Scientist: The target is the OLD protein-like TOPRIM domain-containing protein from Streptomycetaceae.

Target sequence: MAETSAFREAVGGRANGGPGERARELAGRLGVRAAVLLEGLSDLAAVETLAARQGRDLAAEGVCVVQMAGAMNVGRYALTLGPPGLGLRLTGLCDIRERPFYERGFGRAGAPADAVFACSADLEDELIRALGTARVEELVHAEGDDRAWQTFLRQPAQLGRPRPQQLRRFLGTKKGRKIRYGHLLVEALGPGQVPAPLTHLFASL

Starting minibinder: MSPELRRALREFERFLRRNPDAADFLLDLLEESPDSPADVFAYFGERGGDGEVFARIAKALKKNPEDVDALMRFLERMRRR

Backbone model:
Amino acid sequence: MAETSAFREAVGGRANGGPGERARELAGRLGVRAAVLLEGLSDLAAVETLAARQGRDLAAEGVCVVQMAGAMNVGRYALTLGPPGLGLRLTGLCDIRERPFYERGFGRAGAPADAVFACSADLEDELIRALGTARVEELVHAEGDDRAWQTFLRQPAQLGRPRPQQLRRFLGTKKGRKIRYGHLLVEALGPGQVPAPLTHLFASL
Amino acid sequence: MSPELRRALREFERFLRRNPDAADFLLDLLEESPDSPADVFAYFGERGGDGEVFARIAKALKKNPEDVDALMRFLERMRRR
């Protein structure tokens, strides 16, 4: 756990132009063979929660899950982690609109485009649709966010917006909430409710 | 071009230099998307990371819709680099 976090930090530093030796040293020590490239921390929370639910230890399998702090950083991360850099096998999860950009970044790094898995819109949308809005509202209540949720709904911009989109935007209004619900929404999935992009991503590992 | 867009594009140029495929991707997306350029940039402004510059461009385009042509010319210039 501590070394996995150190590896992610070193990778982020290298991808942004910093020294790369620490990332290579940690990759060797941890036995990393593959990387999952994710846009942000909420995606990371969702993927790690799903792995835990399936009884998988991705780190022990040599899989490092990395968030890039933005989808348009994928080219730099792919070069850092993939064949030109650490030599890892690359996979990724993205929004549908971002898929061509991920595929170009993977291609520049010598990684196959079919290792990129896309949500229909984004991951939050996939999870809200899988659970249903009533179930997600139950989670909002259970987490003590109900007052904030009701205040959010009174914003003029929310009038006339479909409930799934209202929920998606509410969960994204604070970074901490977005991350926490990345965990909570996946934790709440029933059998057979795992969205296809996540199922396919995990099958590829 | 409006002063708002001009200021945002100076910052955006640095982003595009760090992400060499981004100008080509954005041009393709804007051509094929049913959404307005302002809405496309607002979308990326909500995604975190370098999102602040995207949000600033979206705001400028909403205020000055004529700036869309200037943005497209800027992206074409950045793509050719």

All structures and binding effects here are computed predictions, not measurements.

Is the binder's p.Asp21Gln variant a poorer binder than the starting design, our first reference?

Colleague: Yes, it is predicted to be poorer. Asp21, in helix 2, lies against target Phe101 and forms a salt bridge with target Arg108. The variant has no reliable pose, but neutral glutamine presumably gives up that charge pairing.

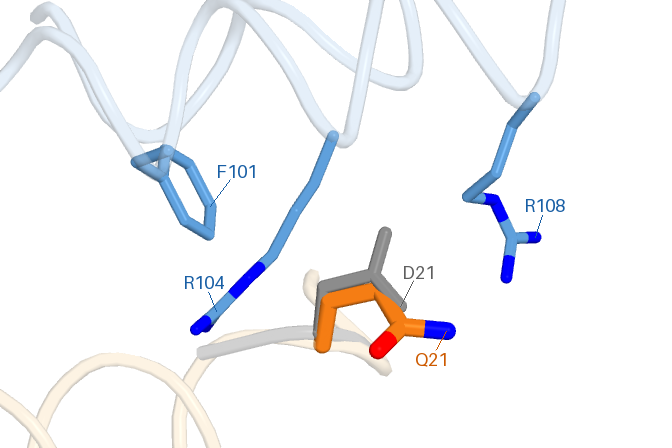
Binder p.Asp21Gln overlaid on the earlier pose near Phe101, Arg104 and Arg108, with the old side chain gray, the new orange and target residues blue. Each close-up shows one of several predicted models, with close polar atoms joined by dashes; the text goes by what most predictions agree on, which may be fewer bonds.

Scientist: Is p.Tyr43Arg with p.Arg47Ser and p.Asp50Gln an improvement?

Colleague: No, a predicted step backward, with no dependable pose. In helix 3, Tyr43 hydrogen-bonds to target Asp95, and Arg47 pairs with the target's Glu39, Asp95, Glu98 and Asp122. Losing those interactions may matter more than changing loop residue Asp50, which only grazes the target.

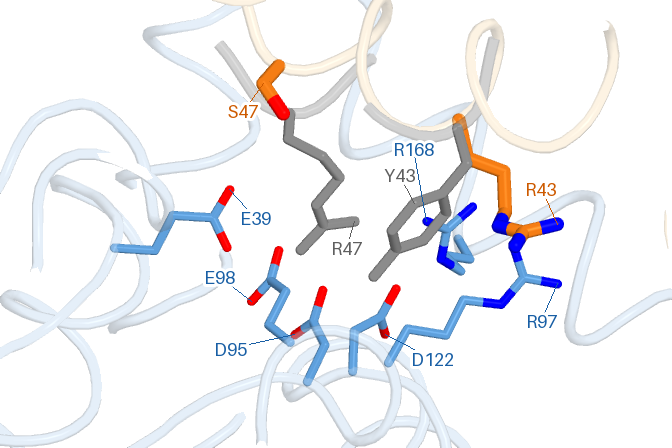
Binder p.Arg47Ser and p.Tyr43Arg overlaid on the earlier pose near target Glu39, Asp95, Arg97 and Glu98.

Scientist: Is p.Phe25Leu an upgrade or a downgrade?

Colleague: A large predicted upgrade, and the new reference. In helix 2, Phe25 touches target Met72, Pro100 and Phe101; leucine trades Met72 for Arg104. Binder Leu26 now reaches Phe101, and Asp21 pairs with Arg104, while Ala22 and Asp28 lose their respective contacts there. The smaller hydrophobic side chain may let the helix seat better.

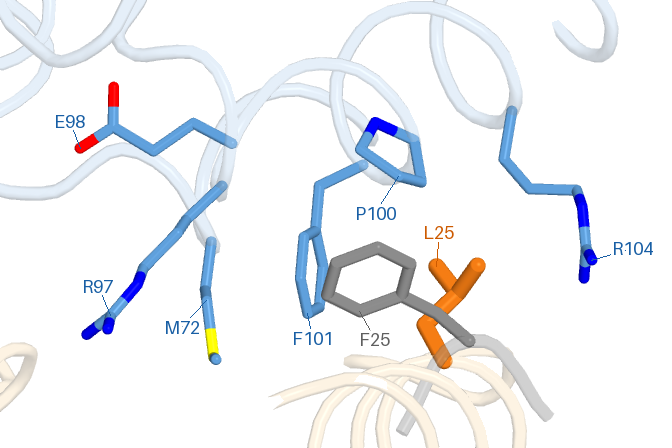
Binder p.Phe25Leu with target Met72, Pro100, Phe101 and Arg104.

Scientist: Does combining p.Leu29Gln, p.Asp50Asn and p.Phe54Tyr give a poorer binder?

Colleague: Yes, poorer in the model. Position 29, in helix 2, exchanges packing against target Arg97 for a hydrogen bond to its backbone. Asn50 no longer brushes target Arg76, and Tyr54 keeps helix 4's contact with target Met72. Added polarity at packing positions may cost more than the bond returns.

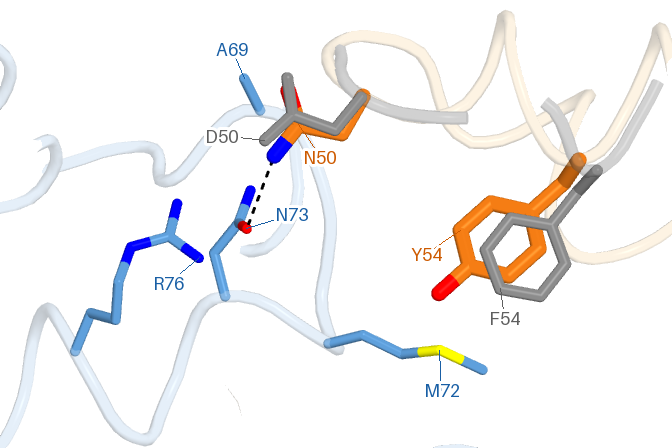
Binder p.Asp50Asn and p.Phe54Tyr near target Ala69, Met72, Asn73 and Arg76.

Scientist: Do p.Leu29Met, p.Ala42Glu and p.Arg47Lys improve on the reference?

Colleague: Yes, a predicted improvement, so all three carry forward. Flexible Met29 keeps target Arg97 and also reaches Phe101. Lys47 retains the salt bridge to target Asp95 but drops those to Glu39 and Glu98, and position 42 has no lasting contact either way. Extra hydrophobic packing could explain the gain, though no mutation is isolated.

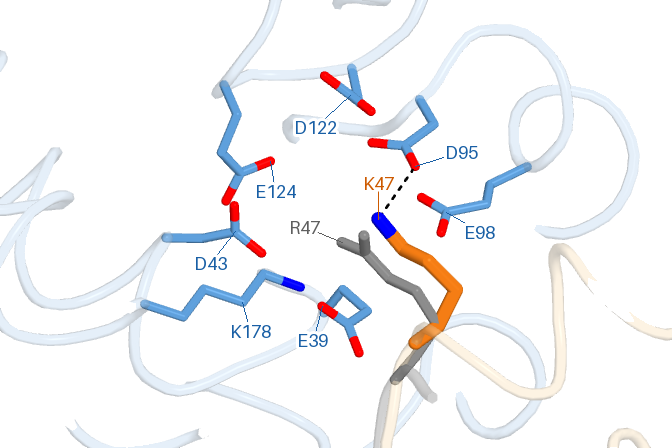
Binder p.Arg47Lys among target Glu39, Asp95, Glu98 and Lys178.

Scientist: Upgrade or downgrade for p.Leu25Phe, p.Asp35His and p.Phe44Leu?

Colleague: A large computed downgrade. Phe25 shifts toward target Ala71 and Met72, and binder Asp21 loses target Arg104. In the loop, His35 gives up aspartate's salt bridge with target Arg97. In helix 3, Leu44 loses phenylalanine's contacts with target Met72 and Phe101, perhaps through shorter reach.

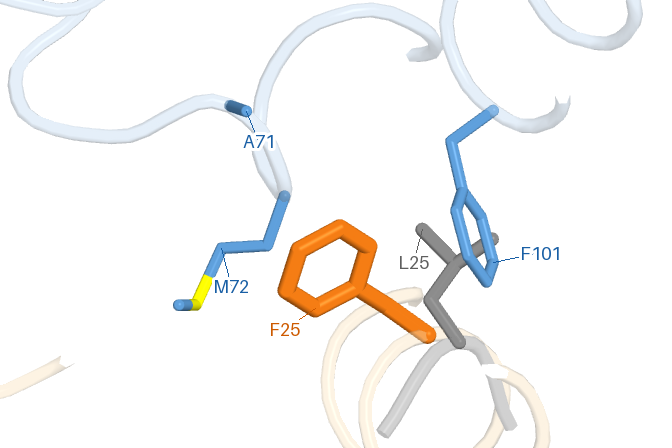
Binder p.Leu25Phe, with the old binder overlaid on the new pose, near target Ala71, Met72 and Phe101.

Scientist: Is the variant with p.Phe15Glu, p.Leu25Phe and p.Gly49Val poorer?

Colleague: Yes, far poorer by prediction. Phe15, in helix 1, rests against target Met72, whereas charged glutamate makes no stable contact. Phe25 keeps target Phe101 but loses Pro100 and Arg104, and loop position 49 remains marginal. Reduced hydrophobic contact is a plausible cause.

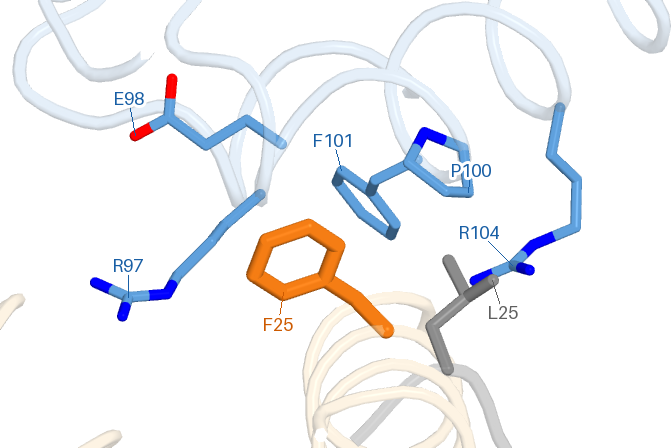
Binder p.Leu25Phe near target Pro100, Phe101 and Arg104.

Scientist: Is p.Leu25Phe with p.Met29Gln and p.Phe41Met an improvement?

Colleague: No, a large predicted step backward. Gln29 hydrogen-bonds to target Arg97 but loses Phe101, and position 41 stays off the interface. With Phe25 present, binder Leu26 also loses target Phe101, and Asp21 loses its bridge to Arg104, apparently undoing leucine's benefit.

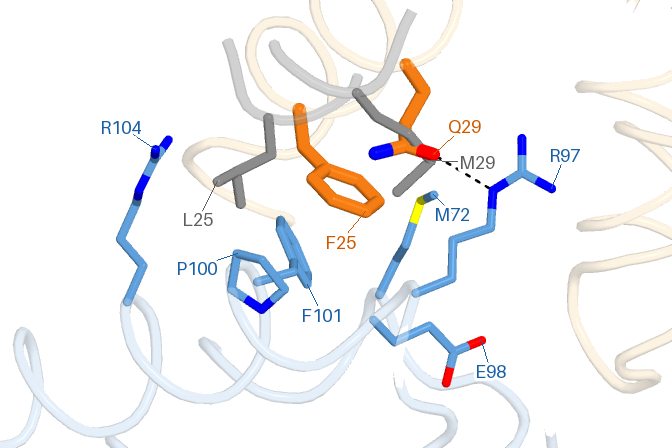
Binder p.Leu25Phe and p.Met29Gln near target Met72, Arg97, Phe101 and Arg104.

Scientist: Which way do p.Leu26Tyr, p.Tyr43Phe and p.Glu46Tyr take binding?

Colleague: To a large predicted downgrade, without a trustworthy pose. Tyrosine may crowd the space Leu26 fills against target Met72 and Phe101. Phe43 lacks the hydroxyl for bonding to target Asp95, and Tyr46 lacks the charge that pairs Glu46, in helix 3, with target Arg169.

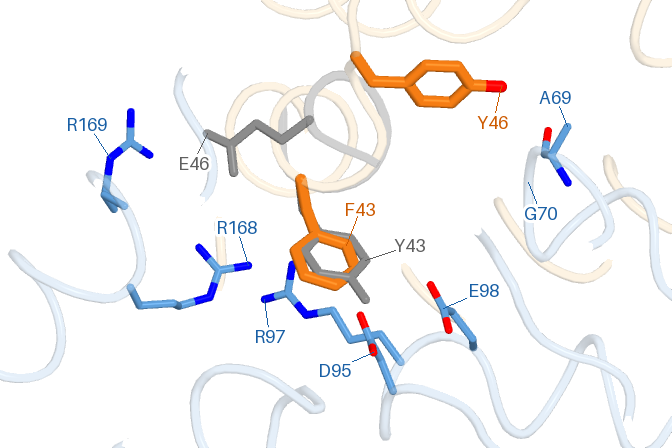
Binder p.Tyr43Phe and p.Glu46Tyr overlaid on the earlier pose near target Asp95, Arg97 and Arg169.

Scientist: Do p.Phe12Leu, p.Asp35Glu and p.Lys63Glu make a poorer binder?

Colleague: No, a better one in the model, and it becomes the reference. Glu35 keeps aspartate's salt bridge with target Arg97. Positions 12 and 63, in helices 1 and 4, make no persistent target contact before or after. Glutamate's longer reach might help, but the contacts don't explain the gain.

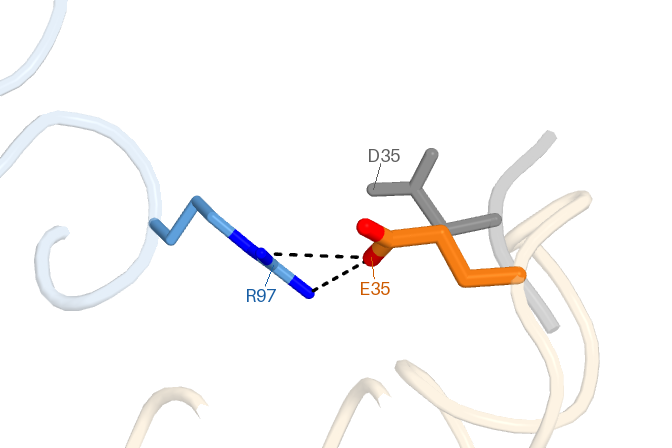
Binder p.Asp35Glu beside target Arg97.

Scientist: Is p.Arg14Lys an improvement?

Colleague: No, it's predicted to be on par, so Arg14 stays. This helix 1 position keeps its positive charge, and neither side chain steadily engages the target.

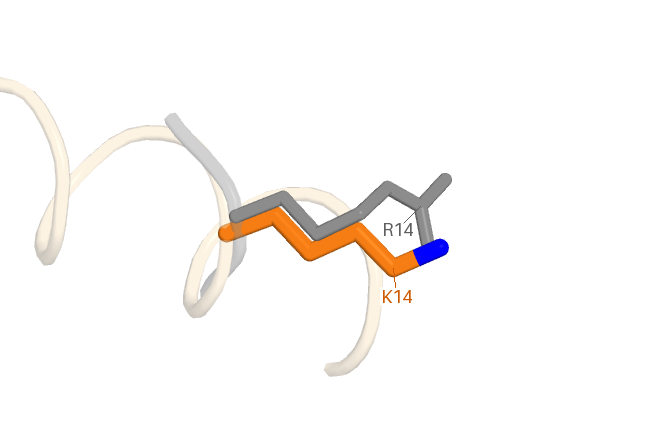
Binder p.Arg14Lys, with no target residue close enough to draw.

Scientist: Are p.Arg18Glu, p.Glu35Gly and p.Gly49Ala together an upgrade or a downgrade?

Colleague: A large predicted downgrade, and the pose is uncertain. Arg18, in helix 1, sits near the like charge of target Arg76, so reversing it looks attractive. But Gly35 cannot pair with target Arg97 and may loosen the loop. Gly49 only skims target Ala69, and the three effects can't be separated.

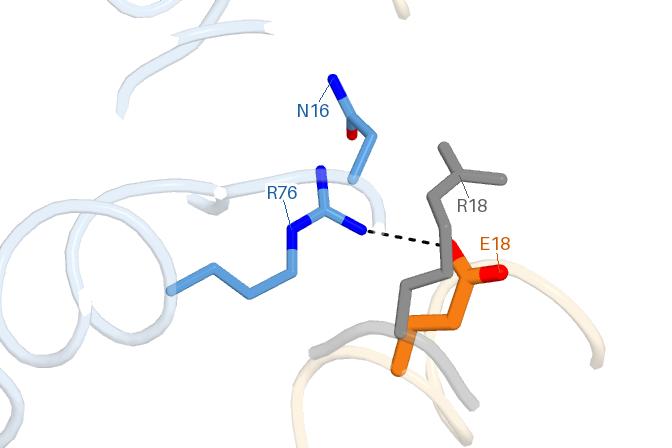
Binder p.Arg18Glu near target Asn16 and Arg76.

Scientist: Is p.Val40Ile a poorer binder?

Colleague: No, the model rates it equivalent, and the reference stands. Val40, in helix 3, just brushes target Arg97, and the larger isoleucine finds no lasting contact.

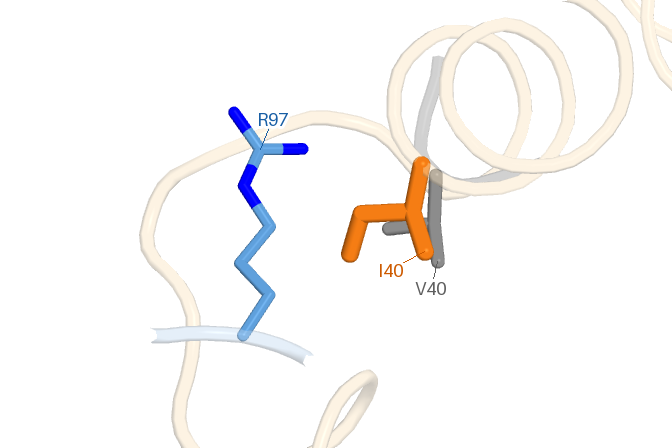
Binder p.Val40Ile near target Arg97.

Scientist: Does p.Leu25Phe with p.Lys47Arg and p.Glu63Lys improve binding?

Colleague: No, it's a large computed step backward. In this reference Lys47 pairs with target Asp95 and Glu98; arginine adds Glu39, while position 63 stays out of contact. Yet with Phe25, binder Leu26 and Met29 lose target Phe101, and Asp21 loses its Arg104 bridge. An extra salt bridge seemingly cannot offset a poorly seated helix 2.

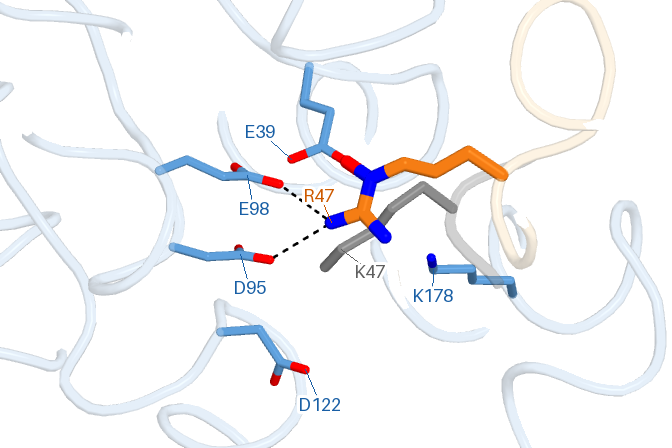
Binder p.Lys47Arg among target Glu39, Asp95, Glu98 and Asp122.

Scientist: Upgrade or downgrade for p.Arg18Glu, p.Tyr43Asp and p.Asp50Asn?

Colleague: A large predicted downgrade, with no reliable pose. Asp43 removes the ring lying against target Arg97 and may repel Asp95. Asp50, which in this reference hydrogen-bonds to target Asn73 and the Ala69 backbone, loses its charge. Any benefit of Glu18 near target Arg76 remains unproven.

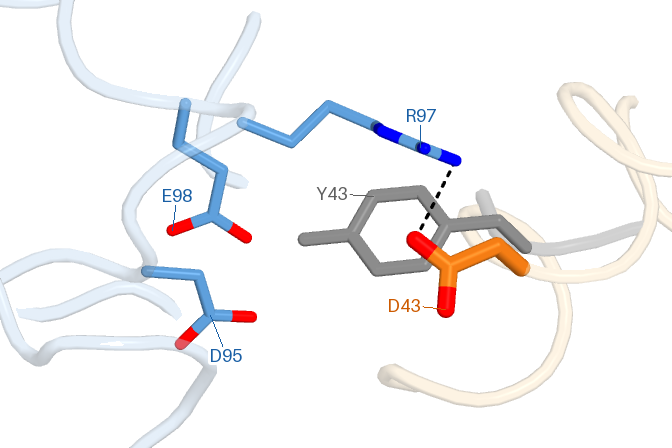
Binder p.Tyr43Asp near target Asp95, Arg97 and Glu98.

Scientist: Is the combination of p.Phe15Tyr, p.Asp21His and p.Leu25Arg poorer?

Colleague: Yes, predicted to be far poorer, and it finds no convincing pose. His21 probably forfeits aspartate's salt bridges with target Arg104 and Arg108. Arg25 would bring positive charge to target Pro100 and Phe101, right beside Arg104, and Tyr15 adds polarity by target Met72.

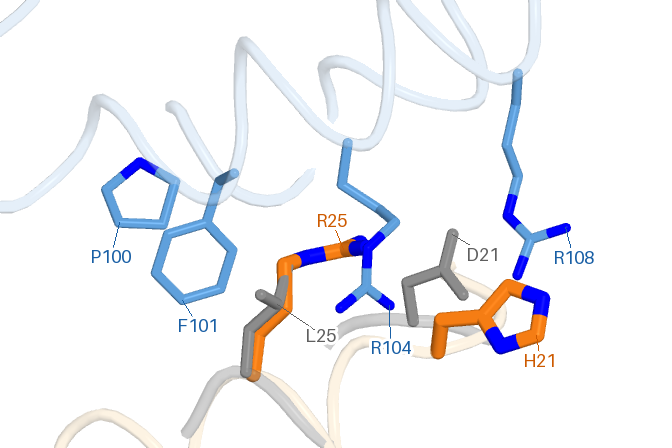
Binder p.Leu25Arg and p.Asp21His overlaid on the earlier pose near target Pro100, Phe101, Arg104 and Arg108.

Scientist: Is p.Asp24Glu an improvement?

Colleague: No, it's on par in the prediction, so Asp24 stays. Either acid at this helix 2 position forms a salt bridge with target Arg104, suggesting that the extra length matters little.

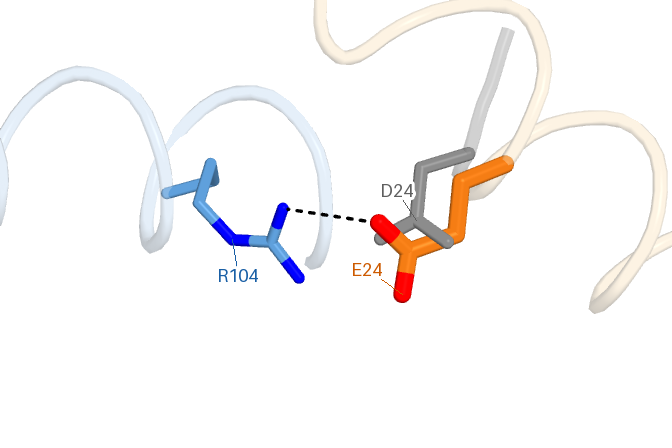
Binder p.Asp24Glu beside target Arg104.

Scientist: Which design is best overall?

Colleague: The one carrying p.Phe12Leu, p.Phe25Leu, p.Leu29Met, p.Asp35Glu, p.Ala42Glu, p.Arg47Lys and p.Lys63Glu. It is predicted to bind far better than the start, with a confidently modeled interface.

Final sequence: MSPELRRALRELERFLRRNPDAADLLLDMLEESPESPADVFEYFGEKGGDGEVFARIAKALKENPEDVDALMRFLERMRRR

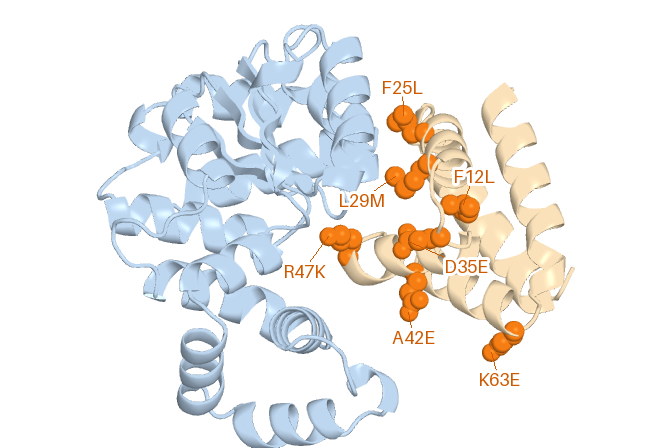
The final complex, with the target pale blue, the binder pale orange and side chains that differ from the start as orange spheres.

Scientist: What does this target want from a binder?

Colleague: The predictions favor hydrophobic side chains over target Met72, Pro100 and Phe101, supplied by binder Phe15, Leu25, Leu26, Met29, Phe44 and Phe54. Leucine at 25 is the clearest preference, being the only gain traced to a single mutation.

Around that patch, they favor acids facing the target's arginines: Asp21 for Arg104 and Arg108, either acid at 24 for Arg104, Glu35 for Arg97 and Glu46 for Arg169. Binder Tyr43 offers a hydroxyl to target Asp95, and Lys47 a positive charge to Asp95 and Glu98. Binder Asn19 and Asp50 add hydrogen bonds around target Asn73.

The predictions argue against phenylalanine at 25 and against neutralizing Asp21. More tentatively, since those mutations come in groups, they disfavor polar replacements in the hydrophobic patch, replacing Tyr43, and removing the charges at 35, 46 or 47.